Our target is a DUF4334 domain-containing protein from Actinomycetes. The site is a surface built mainly of beta strands, with aromatic and aliphatic side chains interspersed with charged ones, and our binder is a nanobody.

The target sequence: MCRALDKSGWYGKTFHSTMDAEPLICRAEDGTLFSDVELGGGKATLWNIEFRGEVTATMVYDGRAVFDHFKRLDDNTLMGIMNGRPELVLAGGEFFYFLLERV

The starting nanobody: QVQLVESGGGPVEAGGSLRLSCAASGRTSSILAMAWFRQAPGKEREFLSVLLRRGNTPSIADSVKGRFTMSRDPAKITVYLQMNGLKPEDTAVYYCAAARRDRGGGYARSPPFADWGQGTQVTVSS

The two are predicted to dock like this:
């Protein structure tokens, strides 16, 4: 999964509600945005989950053994760590970390 | 591209202190956040702290809160990790990382921490 992100045009995520989120919004070559449900295995939901002693909002993917733990950095910015099945989430044996900026 | 160079590692006795530095060069105006991580032998890389370019308050991992702090040079693109009360368990390679705006077009809202330094070794002896 991590390897595919470089080629996917991954742009961000969309949060409609806690039971309705889109983890992989991508940008096509013509600039349009779309939800890549094939790459992400569908949509996602949000839950409070403990990771490394901290309970935070976590995006749980519908069709992949993947979940993103969020850490709030300020009112408009999260840091995410993609966790889950190692073969899906590790890049070179390392967790993938990213920012997520509010639009 | 952005290049990150860590410095300030080395041997230190338990209970001691070290200050690590990370200097960024290249297209530094695109940096949105800088962060510290560490990796002990045989363990996964561990997040320690992150500081947004626009903020002055770092986010610190609970495992080191109270002992480690993060700061930056207000005029520069250098960040620091102050490590106090060091323990043998803090022995690791310490890495600096950056998340940057822009994969072309300026609309990326999920910039990865994709720029990493080569690391600096900290060895805490008892």
């Amino acid at each position: 999964m991590c390897r595919a992100l470089d080629k996917s045009g991954w742009y961000g995520k969309t949060f409609h509600s806690t039971m309705d989120a889109e983890p992989l919004i991508c940008r096509a070559e013509d600039g349009t945005l779309f939800s890549d449900v094939e790459l992400g295995g569908g949509k996602a939901t949000l839950w409070n989950i403990e990771f490394r002693g901290e309970v935070t909002a976590t995006m749980v993917y519908d069709g992949r053994a993947v979940f993103d733990h969020f850490k709030r950095l300020d009112d408009n910015t999260l840091m995410g760590i993609m966790n889950g099945r190692p073969e899906l989430v590790l890049a070179g044996g390392e967790f993938f970390y990213f920012l997520l900026e509010r639009v | 591209q952005v290049q990150l160079v860590e410095s300030g590692g080395g041997p230190v006795e338990a209970g001691g202190s070290l200050r690590l530095s990370c200097a960024a060069s290249g297209r530094t105006s695109s940096i949105l956040a800088m962060a510290w991580f560490r990796q002990a032998p045989g363990k996964e890389r561990e997040f320690l702290s992150v500081l947004l370019r626009r903020g002055n308050t770092p986010s610190i991992a609970d495992s080191v809160k109270g002992r480690f702090t993060m700061s930056r040079d207000p005029a520069k693109i250098t960040v620091y990790l102050q490590m106090n009360g060091l323990k043998p368990e803090d022995t690791a390679v310490y890495y600096c990382a950056a998340a940057r705006r822009d994969r072309g077009g300026g609309y990326a809202r999920s910039p990865p921490f994709a720029d990493w330094g080569q690391g600096t070794q900290v060895t805490v002896s008892s």

Every structure here, and every gain, loss or tie, is computed rather than measured. Residues are numbered sequentially along each chain, not by an antibody scheme.

At the start, the nanobody's framework residues F37 and F47 rest against target Y97, while V50 and L52 of CDR2 meet target L73. The CDR3 loop forms backbone hydrogen bonds with target Y11, Y97, L99 and E101. Each candidate is made from, and compared with, the best design so far, our working design.

## Candidate 1

We begin in CDR3 with R103Q and P111I, and the pair is disfavored by the calculation. Position 103 has no lasting contact either way. Isoleucine 111 keeps the backbone hydrogen bond to target L99, but its packing moves from L99 to E101. Giving up a hydrophobic partner may cost something, though we cannot separate the mutations.

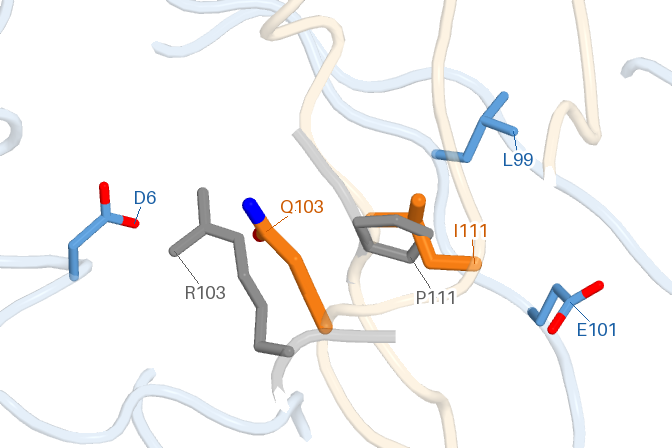
P111I and R103Q, with old side chains in gray, new ones in orange, and target D6, L99 and E101 in blue. Dashes in these pictures mark polar contacts in a single prediction; the description keeps to bonds found in a majority of the models.

## Candidate 2

F113K gives a poorer predicted binder. The phenylalanine lies among target M79, Y97, F98 and L99, its backbone bonded to Y97. Lysine keeps none of these contacts, and binder A33, F47 and Y107 also lose some packing. A charged, flexible chain probably suits this hydrophobic patch badly.

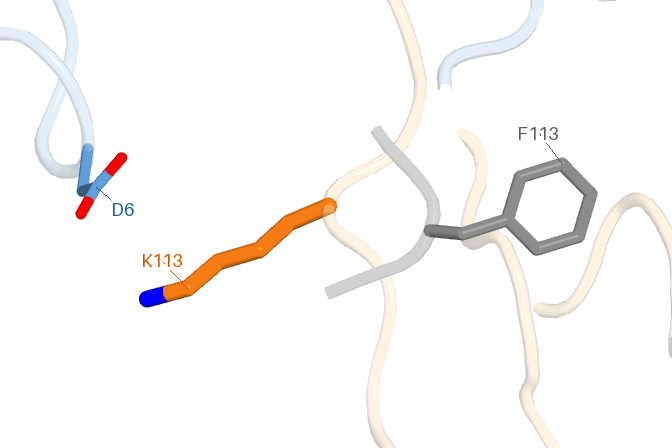
F113K with target D6, the old binder laid onto the new pose.

## Candidate 3

F113Y scores far below the working design. Tyrosine adds only a hydroxyl, yet the nanobody can no longer be placed reliably. Perhaps the patch around target M79 and Y97 cannot accommodate a polar tip on the ring.

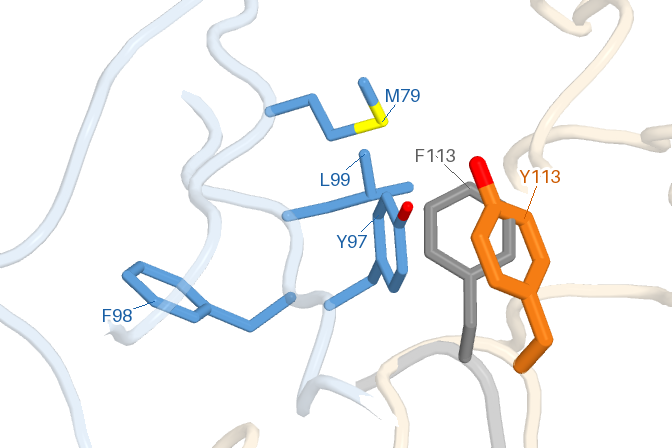
F113Y with target M79, Y97, F98 and L99.

## Candidate 4

P111I with F113W is strongly disfavored. The original residues both lie against target L99, whereas the variant has no dependable binding geometry. Tryptophan may be too bulky, but P111I also appeared in an earlier losing pair, so the blame stays open.

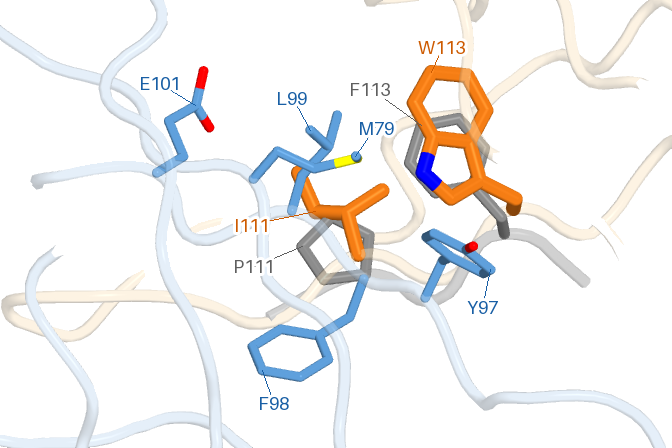
F113W and P111I with target M79, Y97, F98, L99 and E101.

## Candidate 5

A99M with A108S comes out far behind in the prediction. Binder A99 sits against target L99, while A108 only grazes target Y11, R27 and E101. Methionine might crowd the interface, but the new arrangement is too uncertain to tell.

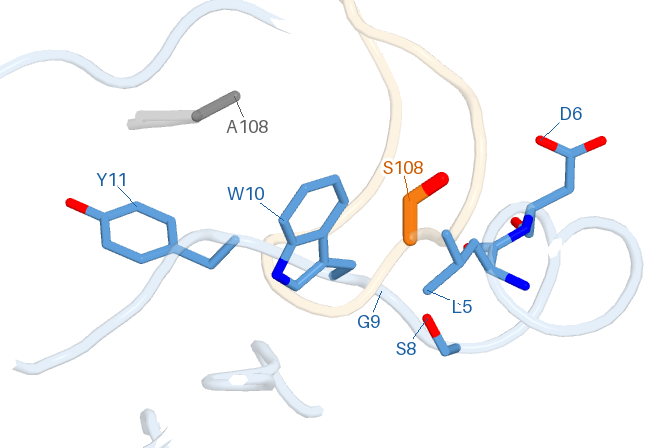
A108S near target residues including W10 and Y11, the variant laid onto the earlier design's pose.

## Candidate 6

R109P with P111L is predicted to stabilize the complex. Proline 109 gives up a backbone hydrogen bond to target Y11, keeps the one to E101, and nestles against Y11, E101 and V103. Leucine 111 retains both bonding and packing with target L99 and also reaches E101.

Nearby, binder G105 gains a backbone bond to target R27. Binder Y107 trades packing on target Y11 for V103 and a hydrogen bond to E101, while binder A33 leaves target L99. Proline's rigidity plausibly holds the loop in a useful shape, though this pair alone cannot assign credit. We carry both mutations forward.

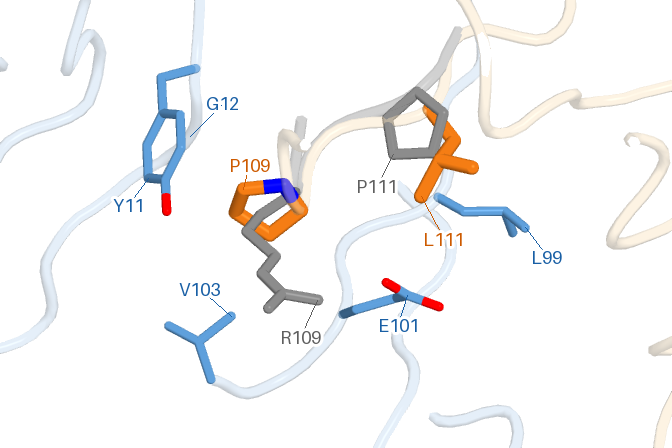
R109P and P111L with target Y11, G12, L99, E101 and V103.

## Candidate 7

P109R restores the arginine while keeping L111, and it scores far below the working design. The fit against target Y11, E101 and V103 gives way to an unreliable placement. So proline matters, at least alongside L111, perhaps because it restrains the backbone.

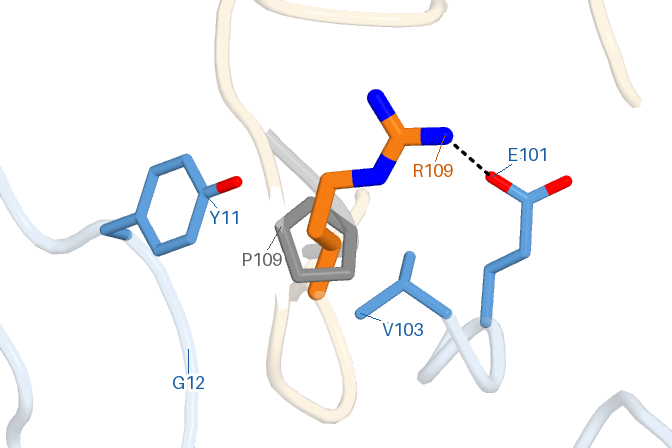
P109R with target Y11, G12, E101 and V103.

## Candidate 8

S110E is a much poorer predicted binder. Serine touches target W10 and bonds to the Y11 backbone through both its hydroxyl and its own backbone. Glutamate instead meets target F98 and forms a salt bridge with K13, while binder G105 and Y107 lose their hydrogen bonds. The new charge pair apparently cannot pay for the disrupted network.

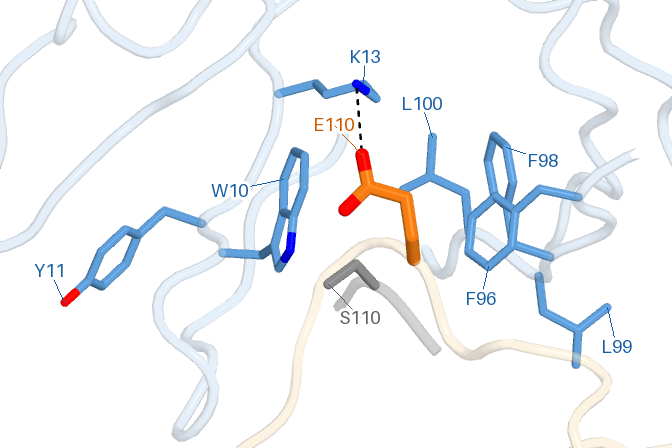
S110E with target residues including W10, Y11, K13 and F98.

## Candidate 9

P112F is predicted to destabilize the complex greatly. The proline rests on target F96, and with phenylalanine no trustworthy arrangement emerges. Added bulk or lost backbone restraint could be responsible.

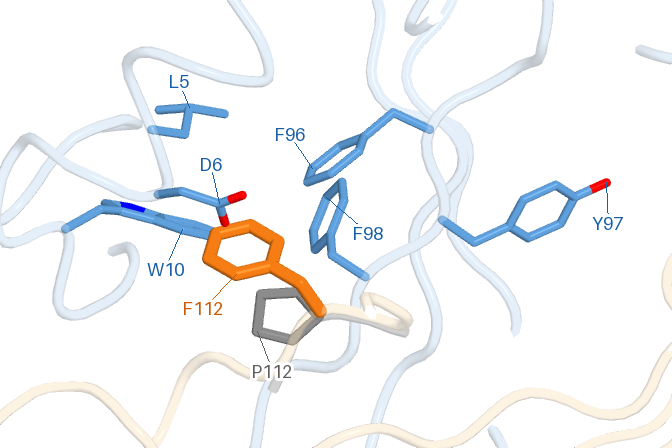
P112F with target residues including W10, F96, Y97 and F98.

## Candidate 10

D102R comes out ahead in the prediction. Neither side chain holds on to the target, and the contact gained is elsewhere, a backbone hydrogen bond between framework D62 and target E54. Reversing the charge may alter the loop's electrostatics, but the contacts do not really explain the result. R102 joins the working design.

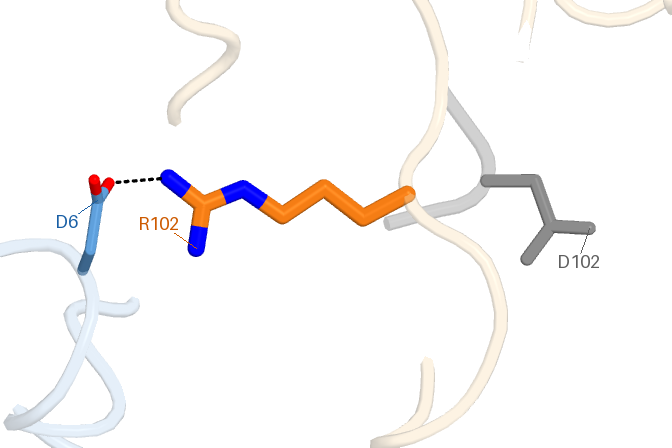
D102R with target D6.

## Candidate 11

The calculation disfavors A108P. Both residues touch target Y11, but neighboring binder Y107 loses its hydrogen bonds to target R27 and E101 and its contact with V103. Here proline's constraint seems to pull a neighbor out of place.

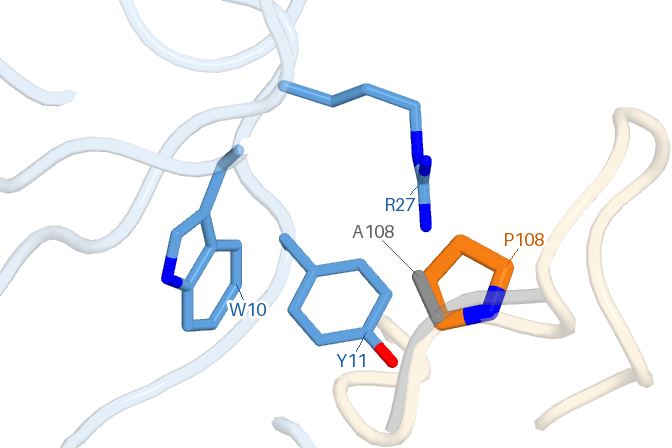
A108P with target W10, Y11 and R27.

## Candidate 12

G105Q scores about level with the working design. The hydrogen bond to target R27 survives, presumably because it uses the binder's backbone, and the new side chain adds no contact. We keep glycine.

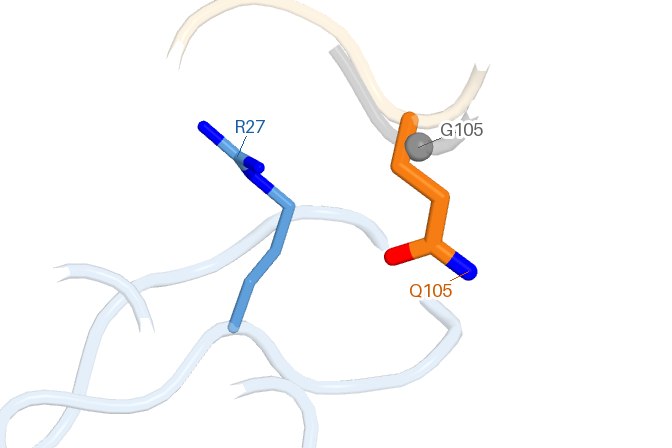
G105Q with target R27.

## Candidate 13

A108P with S110F comes out behind. Phenylalanine lacks serine's hydroxyl bonds, but keeps the backbone bond to target Y11 and spreads across W10, F96, F98 and L100. Binder R101 loses its salt bridge to target E101, and binder Y107 again loses contacts. Since A108P was disfavored alone, we cannot pin this on phenylalanine.

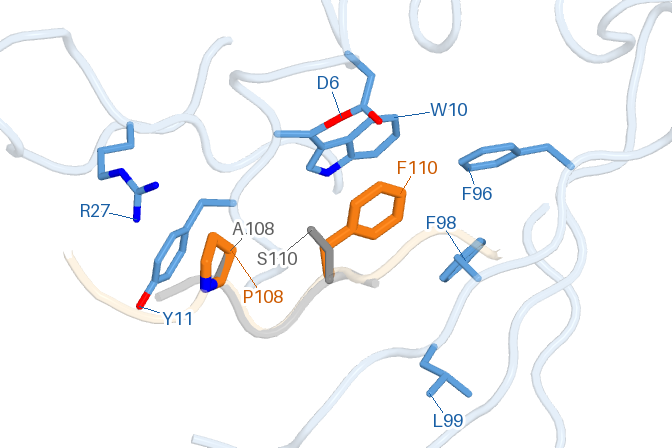
S110F and A108P with target residues including W10, Y11, R27, F96 and F98.

## Candidate 14

P109H with S110I is heavily disfavored by the calculation. Histidine adds hydrogen bonding to target Y11 and E101, and isoleucine exchanges serine's hydroxyl bonds for wider packing that reaches target K13, F98 and L100. However, binder G105 lets go of target R27, and binder Y107 of target V103. Losing proline may again hurt the loop, though either mutation could contribute.

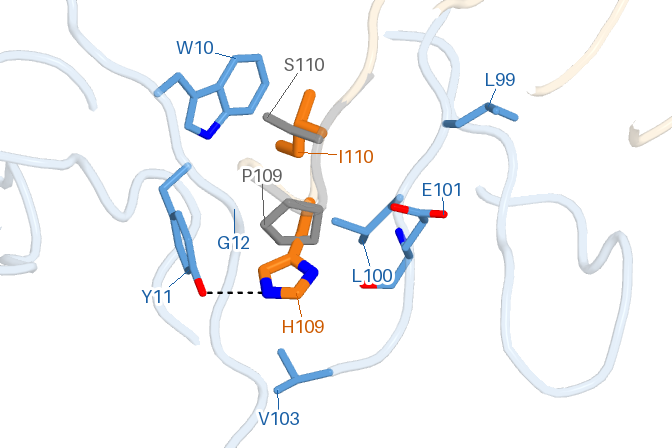
P109H and S110I with target residues including W10, Y11, E101 and V103.

## Candidate 15

L111M leaves the prediction essentially unchanged. Methionine, similarly hydrophobic, reproduces leucine's backbone bond to target L99 and its packing against L99 and E101. Leucine stays.

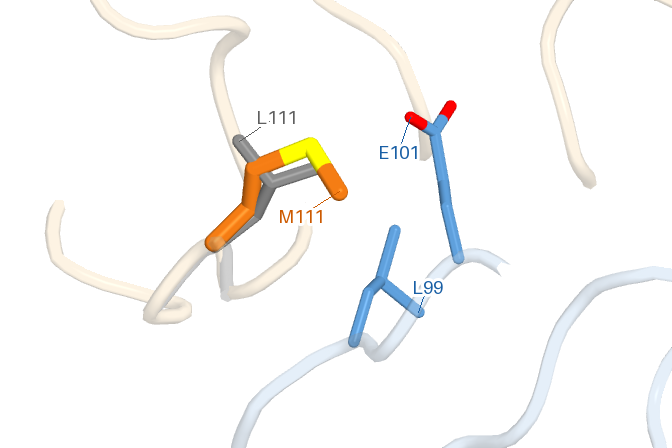
L111M with target L99 and E101.

## Candidate 16

R103D with S110F roughly ties with the working design. Position 103 still has no stable partner. Phenylalanine keeps the backbone bond to target Y11 and covers W10, F96 and F98, while framework R45 gains a backbone bond to target E94. Aromatic packing may compensate for the missing hydroxyl, or the mutations may offset each other. Neither is kept.

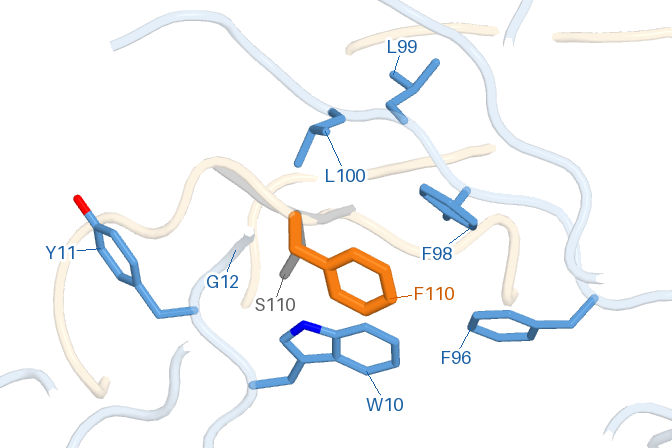
S110F with target residues including W10, Y11, F96 and F98.

## Candidate 17

S110V is a poorer predicted binder. Valine keeps the backbone bond to target Y11 and extends its packing from W10 to G12, K13 and F98. That apparently fails to replace the serine hydroxyl's bonds to the backbone of target W10 and Y11, so serine stays.

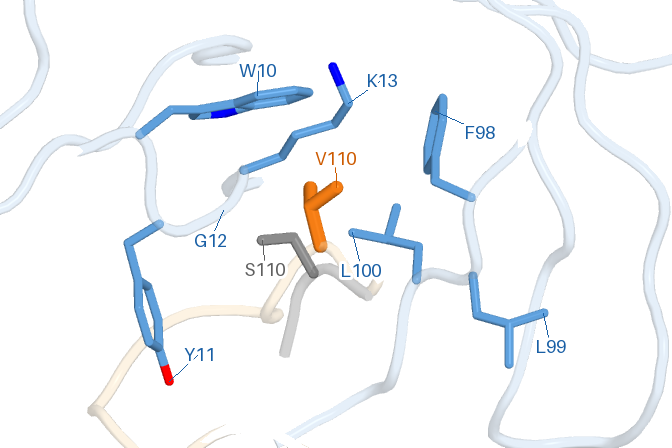
S110V with target residues including W10, Y11, G12, K13 and F98.

## What the target asks of a binder

The best design overall carries D102R, R109P and P111L. It scores far above the start, although its modelled interface is only moderately certain.

Its sequence: QVQLVESGGGPVEAGGSLRLSCAASGRTSSILAMAWFRQAPGKEREFLSVLLRRGNTPSIADSVKGRFTMSRDPAKITVYLQMNGLKPEDTAVYYCAAARRRRGGGYAPSLPFADWGQGTQVTVSS

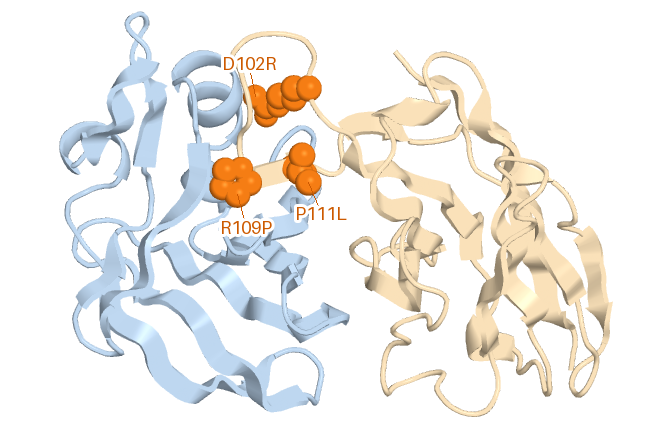
The whole final complex, with the target in pale blue, the binder in pale orange, and side chains that differ from the start as orange spheres.

The predictions favor a CDR3 whose residues 109 to 113 combine backbone hydrogen bonds with closely fitting side chains. They prefer proline at 109, paired with leucine or methionine at 111 against target L99, then proline at 112 on target F96 and phenylalanine at 113 in the hydrophobic patch. Serine suits 110, where it bonds to the target's backbone, though phenylalanine may be tolerated. Arginine is favored over aspartate at 102, for reasons that remain unclear. Binder Y107, the framework aromatics, CDR2 and the salt bridges to target R52 and E94 also support the modelled interface, but those binder residues were never varied.

The calculations argue against lysine or tyrosine at 113, phenylalanine at 112, glutamate or valine at 110, and proline at 108. Tryptophan at 113 and methionine at binder position 99 are suspect too, though each was tried only in a pair. Above all, the predictions favor preserving the loop's network of hydrogen bonds over adding contacts at its expense.